Designing a minibinder for ribosomal protein bL17

A binder for this site on large ribosomal subunit protein bL17, from Acidithiobacillus ferrooxidans, faced a mixed surface, with greasy side chains lying among polar groups and positive charges. Covering grease is generally favorable, but burying a polar group is costly unless its hydrogen bonds to water are replaced.

Target sequence: MRHRKSGKQLNRNSSHRQAMFANMMVSLFHHERIVTTLPKAKELRRFAEPMITLAKEATVAKRRLAFSRLRDRQAVVKLFDDLGPHYLARPGGYLRIVKYGFRAGDNAPLAIVELVDRQTAAAE

Starting binder, 64 residues: DKAELVRLFEAFLDHYYLSPPSDQGRIARRYERKIRRAAARLPPSSAVRQKMLRIIDIMLELNQ

Predicted starting complex, target first:
């Protein structure tokens, strides 16, 4: 049976991962294009796509939840004022992961993570 | 030399994303110098060198 009260244990790797992915989400929402490793890109998608889905309804409670996870007010504003409305009709799949290849022998290939169907300055 | 450049880039990405976005530009500029120095030890035709220099350019551009 799993230990229910392990919450007082400090898990440094889990805390670092949470902070890292929060920062990666903030960067992704701000720049709409970031570079990371492929494993991290796949994991980032698991965090970032639910955040965009959350932002489809701009309630006070949902904004507060988003801030608790992102800890960046500008990212929350961008998420709720722009990204959520933009993807309202899309049921998911808001991120595109492009393998940014390298020569053989690297176990952690690089990837570019982009938001799909965005109006970049070059597009419009 | 390839292994050094790859290790350096992995360290860069870890420090970069453990830092708030407001500090990421400073982190990127610090690592740019190290990455260009390590890349200069590889032939200009090296695919690893070309790719890493292109990626560091992209990341610096994002932080301007």
């Amino acid at each position: 049976m799993r230990h229910r009260k392990s919450g007082k244990q400090l898990n440094r790797n889990s805390s670092h991962r949470q902070a890292m992915f929060a920062n990666m989400m903030v960067s992704l929402f701000h720049h709409e294009r970031i570079v990371t490793t492929l494993p991290k890109a796949k994991e980032l998608r698991r965090f970032a796509e639910p955040m965009i889905t959350l932002a489809k309804e701009a309630t006070v409670a949902k904004r507060r939840l988003a801030f608790s996870r992102l800890r960046d007010r500008q990212a929350v504003v961008k998420l709720f004022d722009d990204l959520g409305p933009h993807y309202l009709a899309r049921p998911g799949g808001y991120l595109r992961i492009v393998k940014y290849g390298f020569r053989a022998g690297d176990n952690a290939p690089l990837a570019i993570v982009e938001l799909v169907d965005r109006q970049t300055a070059a597009a419009e | 030399d390839k292994a050094e450049l790859v290790r350096l880039f992995e360290a860069f990405l870890d420090h970069y994303y453990l830092s708030p976005p407001s500090d990421q530009g400073r982190i990127a500029r610090r690592y740019e110098r190290k990455i260009r120095r390590a890349a200069a030890r590889l032939p200009p035709s090296s695919a690893v060198r070309q790719k890493m220099l292109r990626i560091i350019d992209i990341m610096l551009e994002l932080n301007q």

All structures and outcomes here are a structural model's predictions, plausible but never measured.

At the start, the binder's first helix set Y17 against target M24 and paired D14 with target K40. Its third helix laid I55 on target V35, Y100 and L110. Each variant edited the running best, initially this design, and only improvements were carried forward.

The first change was Y17R with P20H, and the predicted hold on the target was far looser. Binder Y17 had hydrogen-bonded to the backbone of target V35, while binder P20 only grazed target N23. The variant could not be placed reliably, so losing the aromatic ring was only a possible cause.

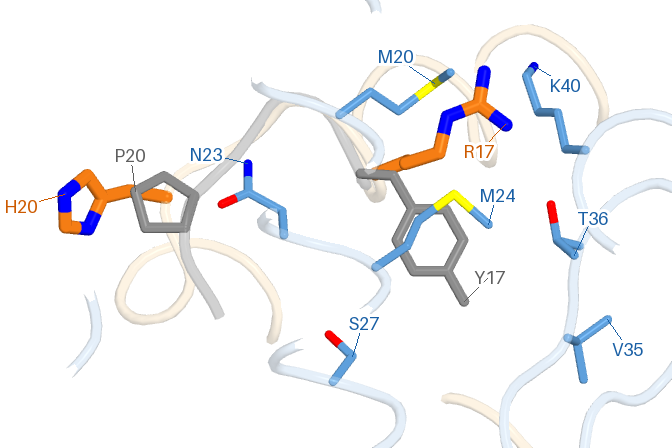
Y17R and P20H are laid onto the earlier pose near target M20, N23, M24 and V35, with old side chains gray, new ones orange and target residues blue. In every panel, a dashed line is a polar contact in that particular model; the text goes by what most predictions agree on, which may be fewer bonds.

The L13P, Y17W, P20S variant seemed, in the model, to bind more strongly, and became the running best. Binder W17 kept the bond to target V35 and spread its larger ring over target M20, N23, M24, S27 and I34. Binder P13 reached target T36, T37 and L110, while binder S20 made no lasting contact. The broader packing plausibly helped, but the pose also shifted, and no edit could be credited alone.

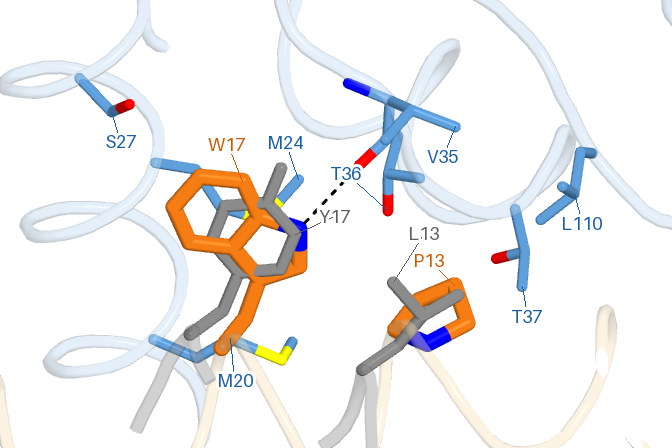
Y17W and L13P are shown with target M20, M24, S27, V35, T36, T37 and L110.

Following P13G, the modelled complex was less stable. Glycine, having no side chain, gave up proline's contacts with target T36, T37 and L110, suggesting that this position needed some nonpolar bulk.

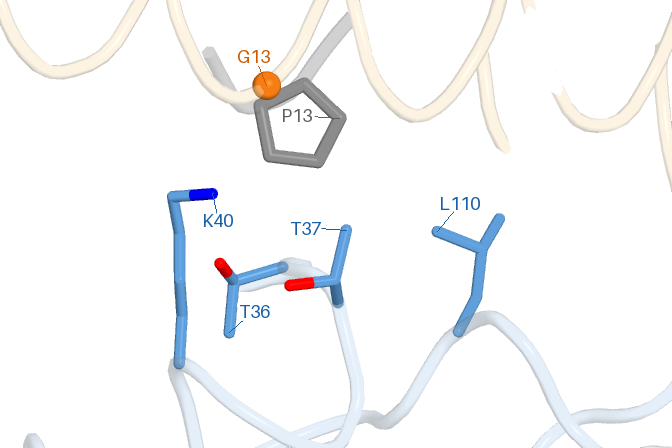
P13G is shown with target T36, T37, K40 and L110.

In P13L versus the running best, the predicted advantage went to the variant, which was kept. The restored leucine rested on target V35 and T36, and the backbone of binder S19 regained a hydrogen bond to target N23. Leucine probably supplied bulk while suiting a helix better than proline or glycine.

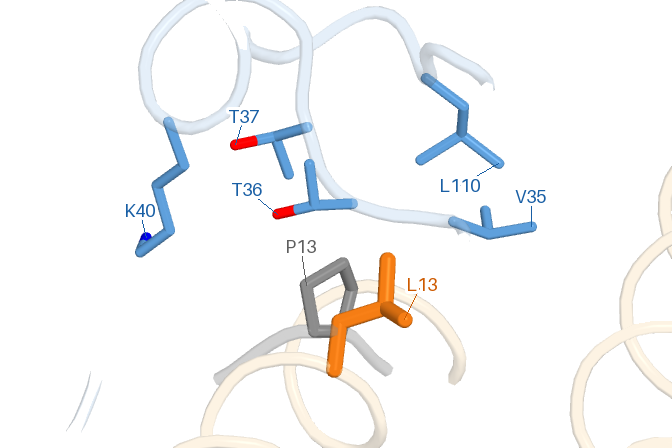
P13L is shown with target V35, T36, T37 and L110.

Swapping in S19Q and L62S left a much weaker predicted binder. Binder Q19 lost the backbone bond to target N23, whereas binder S62 still met target H31 as leucine had. Either the lost bond or serine's smaller surface could have mattered.

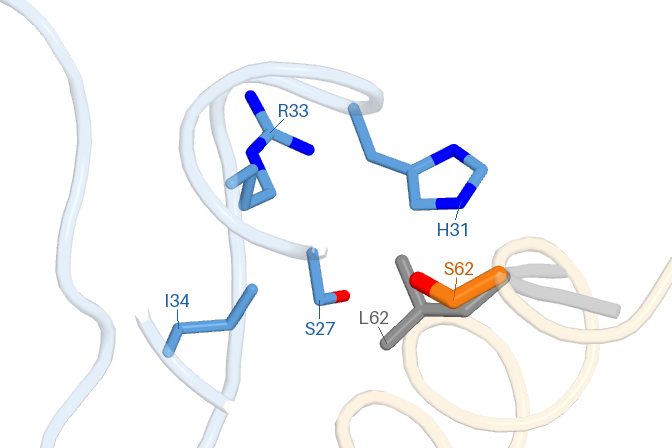
L62S is shown with target S27, H31, R33 and I34.

The next change was W17Y, and the computed hold was far looser. Tyrosine preserved the hydrogen bonds to target N23 and V35, but no longer lay against target N23, S27 and I34. This isolated edit suggested that, in this background, tryptophan's broad face added something that hydrogen bonding alone did not.

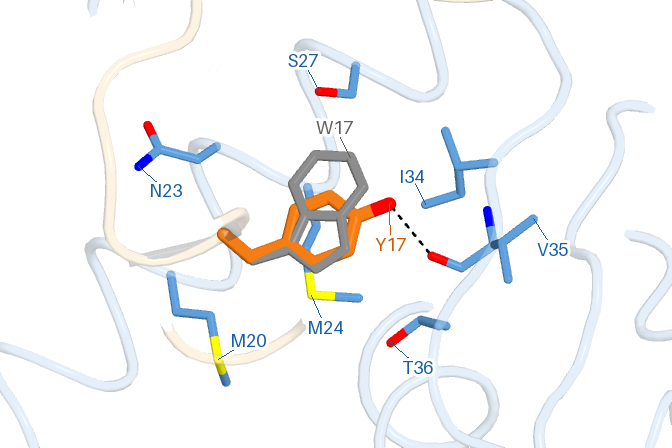
W17Y is shown with target M20, N23, M24, S27, I34 and V35.

The P21E, M52L, R54I, I55E variant was predicted to bind less strongly than the running best. Binder E21 gained hydrogen bonds to target S27 and H31, but the pose moved and binder W17 lost its bond to target V35. Binder L52 left target F102 and L110, and binder E55 left target V35 and Y100. A carboxylate probably suited that greasy patch poorly.

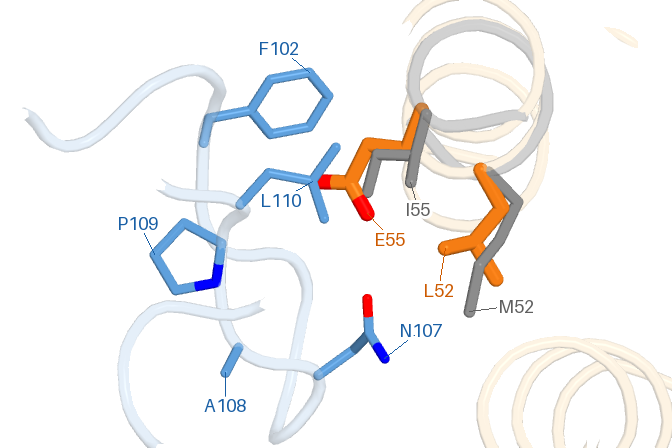
I55E and M52L are shown near target F102, N107 and L110, with the old binder laid onto the new pose.

Following S19A, Q24H and E61L, the predicted complex was less stable. Binder A19 retained the backbone bond to target N23, which binder Q24 had only brushed. The clearest loss, and a plausible cause, was the salt bridge from binder E61 to target R33.

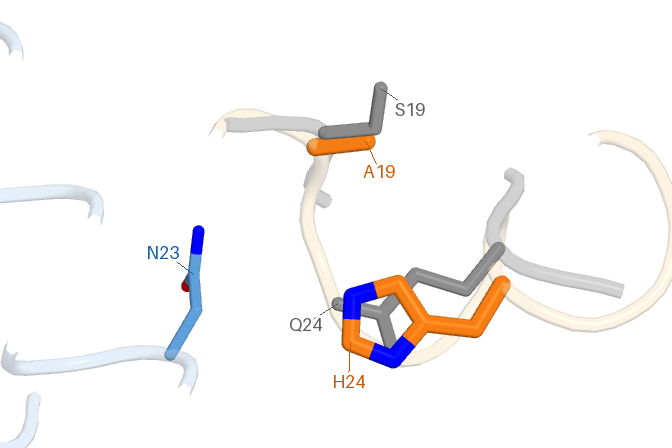
S19A and Q24H are shown with target N23.

Between W17N with Q24R and the running best, the predicted advantage lay heavily with the running best. No dependable pose emerged, although asparagine seemed too small and polar to replace tryptophan against target M20, M24 and I34.

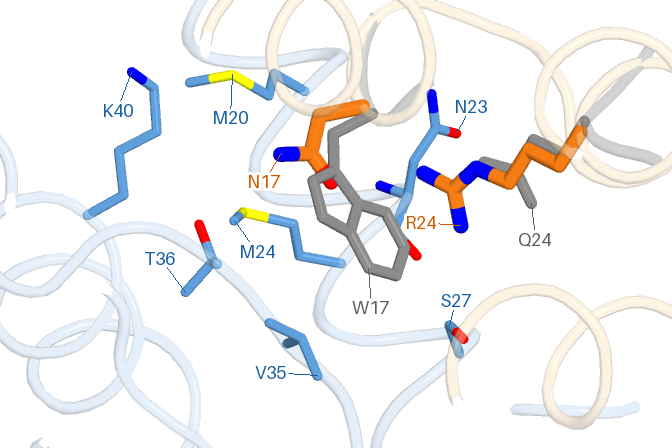
W17N and Q24R are laid onto the earlier pose near target M20, N23, M24, S27 and V35.

Swapping in M52H and L62Q gave a stronger predicted binder and a new running best. Binder Q62 kept leucine's contacts with target H31 and added a hydrogen bond to the backbone of target R33. That may have outweighed reduced packing at binder position 52, where methionine had covered target F102 and L110 and histidine only skimmed the latter.

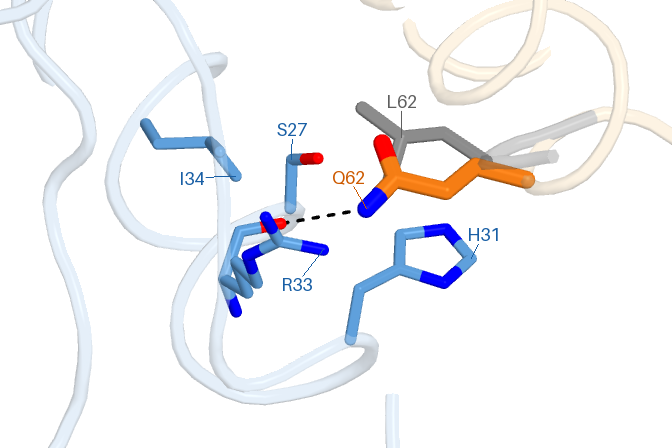
L62Q is shown with target S27, H31, R33 and I34.

The change to E10Q with A47E tightened the predicted hold, and both edits were carried forward. Binder Q10 settled against target A108, which glutamate had scarcely reached, and binder E47 found target F102. Either added contact could have explained the gain.

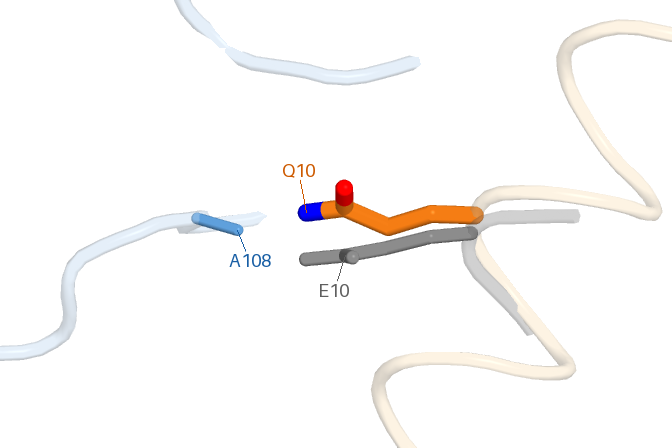
E10Q is shown with target A108.

The K51E, R54K, I55M variant appeared in the model to bind less strongly. Binder K54 and M55 preserved their predecessors' contacts, but binder E51 lost lysine's packing against target F102 and its hydrogen bond to the backbone of target G101. Glutamate cannot donate such a bond, which may have contributed.

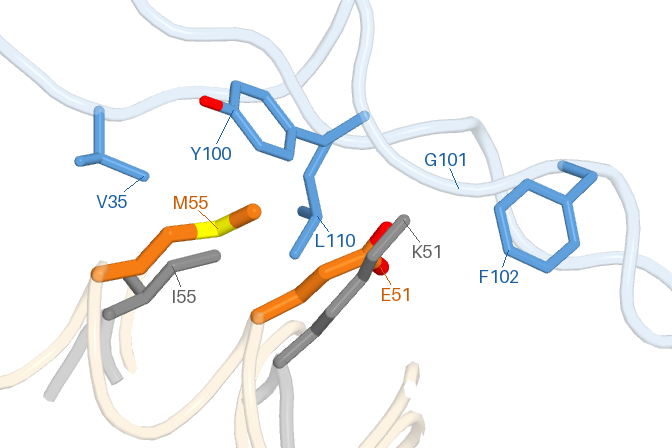
I55M and K51E are shown with target V35, Y100, G101, F102 and L110.

Following V6A and Y31W, the modelled complex was about equally stable, so the running best stood. Neither position engaged the target consistently before or after.

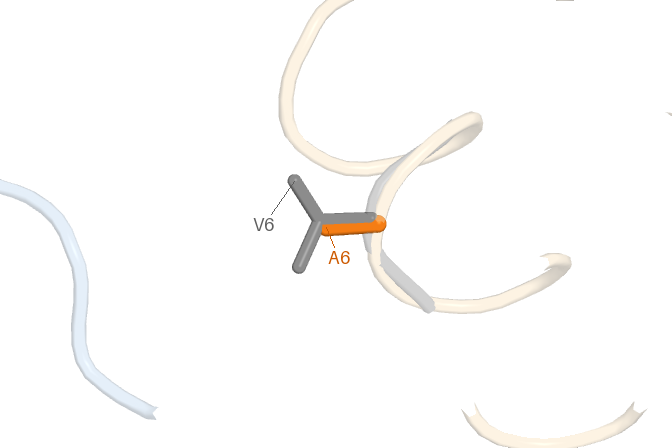
V6A is shown, with no target residue near enough to draw.

V6A with H15D versus the running best was roughly a tie in predicted binding, and was not kept. Binder A6 touched target N107, and binder D15 stayed clear of the target. Binder K51 and H52 let go of the target loop around F102, and the contacts did not explain why that cost so little.

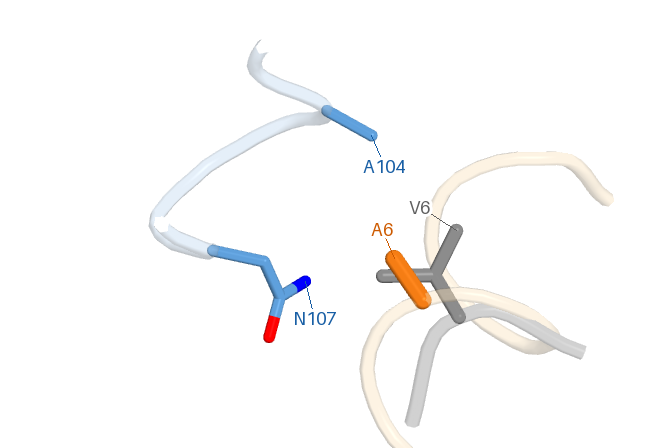
V6A is shown with target A104 and N107.

Swapping in F9H and L18I left a binder expected to be much weaker. Binder H9 still met target L110, but with a more polar ring, while binder I18 kept target M20 and lost target H16. Poorer nonpolar packing at either position was a reasonable explanation.

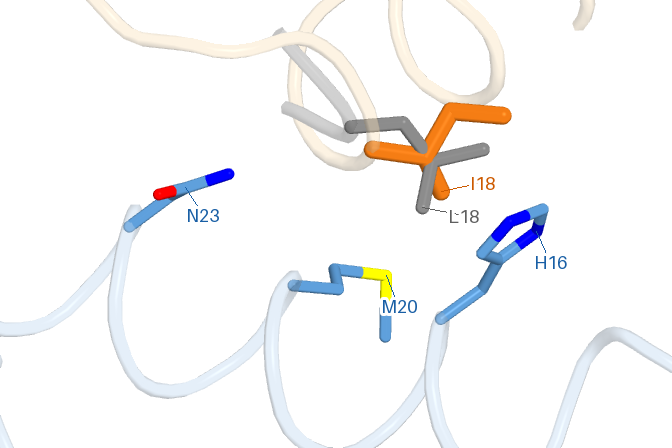
L18I is shown with target H16, M20 and N23.

The next change combined V6A, H15D, Y31W and I55A, and its tighter predicted hold made it the running best. Of these residues, only A55 steadily touched the target, keeping target V35 while giving up target Y100 and L110. Binder I58 and M59 gained contact with target V35, as did binder H52 with target L110. A smaller side chain may have let the helix settle closer. The other edits had been neutral in pairs, which pointed toward I55A without isolating it.

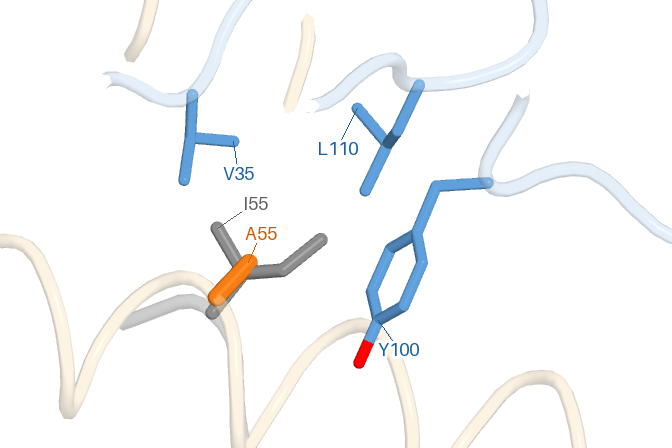
I55A is shown with target V35, Y100 and L110.

The W17S variant was predicted to bind far less strongly than the running best. Serine touched only target M20, and the hydrogen bonds to target N23 and V35 vanished. It was presumably too short to span the space between the target's helix and strand.

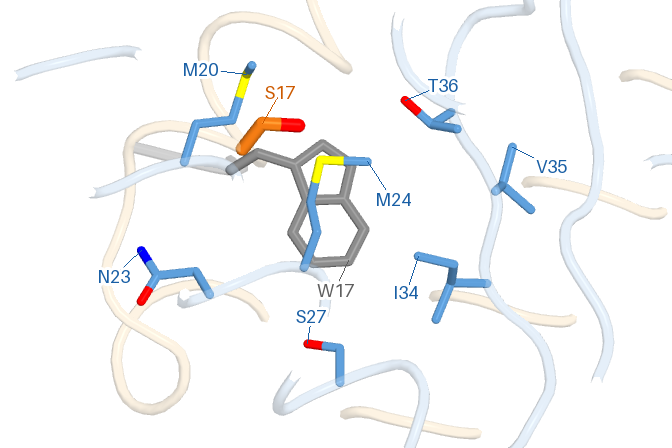
W17S is shown with target M20, N23, M24, S27, I34 and V35.

Following K2E, W17Y and K51T, the computed complex was about as stable as the running best, which stayed. Binder Y17 again covered less than tryptophan, and binder T51 retained only target Y100. However, K2E removed a positive charge near target R103, and binder A3, A6 and Q10 gained contacts with target N107 or T37. These gains may have offset the losses, since W17Y alone had been costly in an earlier background.

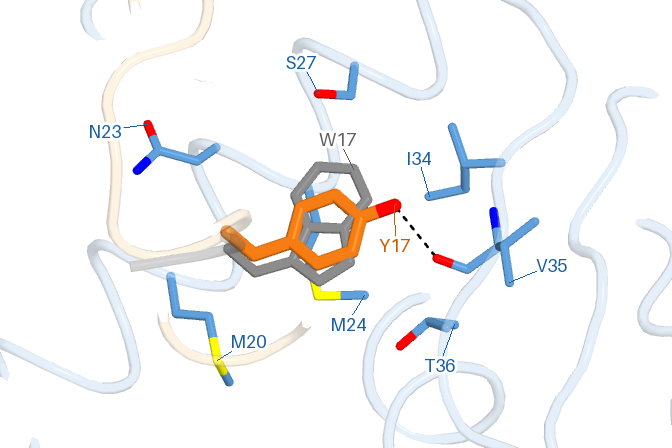
W17Y is shown with target M20, N23, M24, S27, I34 and V35.

The overall best carried V6A, E10Q, H15D, Y17W, P20S, Y31W, A47E, M52H, I55A and L62Q. It had a confidently modelled interface and was predicted to bind far better than the start.

Final sequence: DKAELARLFQAFLDDYWLSSPSDQGRIARRWERKIRRAAARLPPSSEVRQKHLRAIDIMLEQNQ

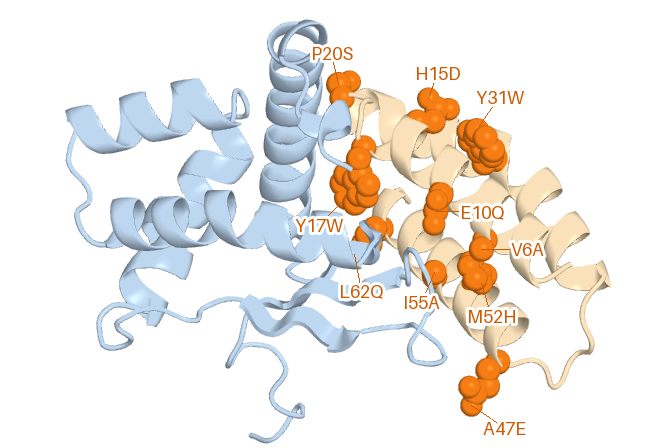
The whole final complex is shown with the target pale blue, the binder pale orange and side chains that differ from the start as orange spheres.

The predictions most clearly favored a large aromatic at binder position 17, preferably tryptophan, covering the target around M20, M24 and I34 while hydrogen-bonding to the V35 backbone. They also favored leucine at binder position 13, against target T36. Combined edits gave more tentative support to binder F9 and L18 for nonpolar packing, and to a small A55 alongside I58 and M59 over target V35. Around this core, the favored design paired binder Q62, Q10 and K51 with the backbones of target R33, A108 and G101, and the backbone of binder S19 with target N23. Binder D14 formed a salt bridge with target K40 but was never tested.

The predictions disfavored glycine at binder position 13 and nonaromatic residues at 17. Less certainly, they argued against glutamate at binder positions 51 and 55, and against removing binder E61.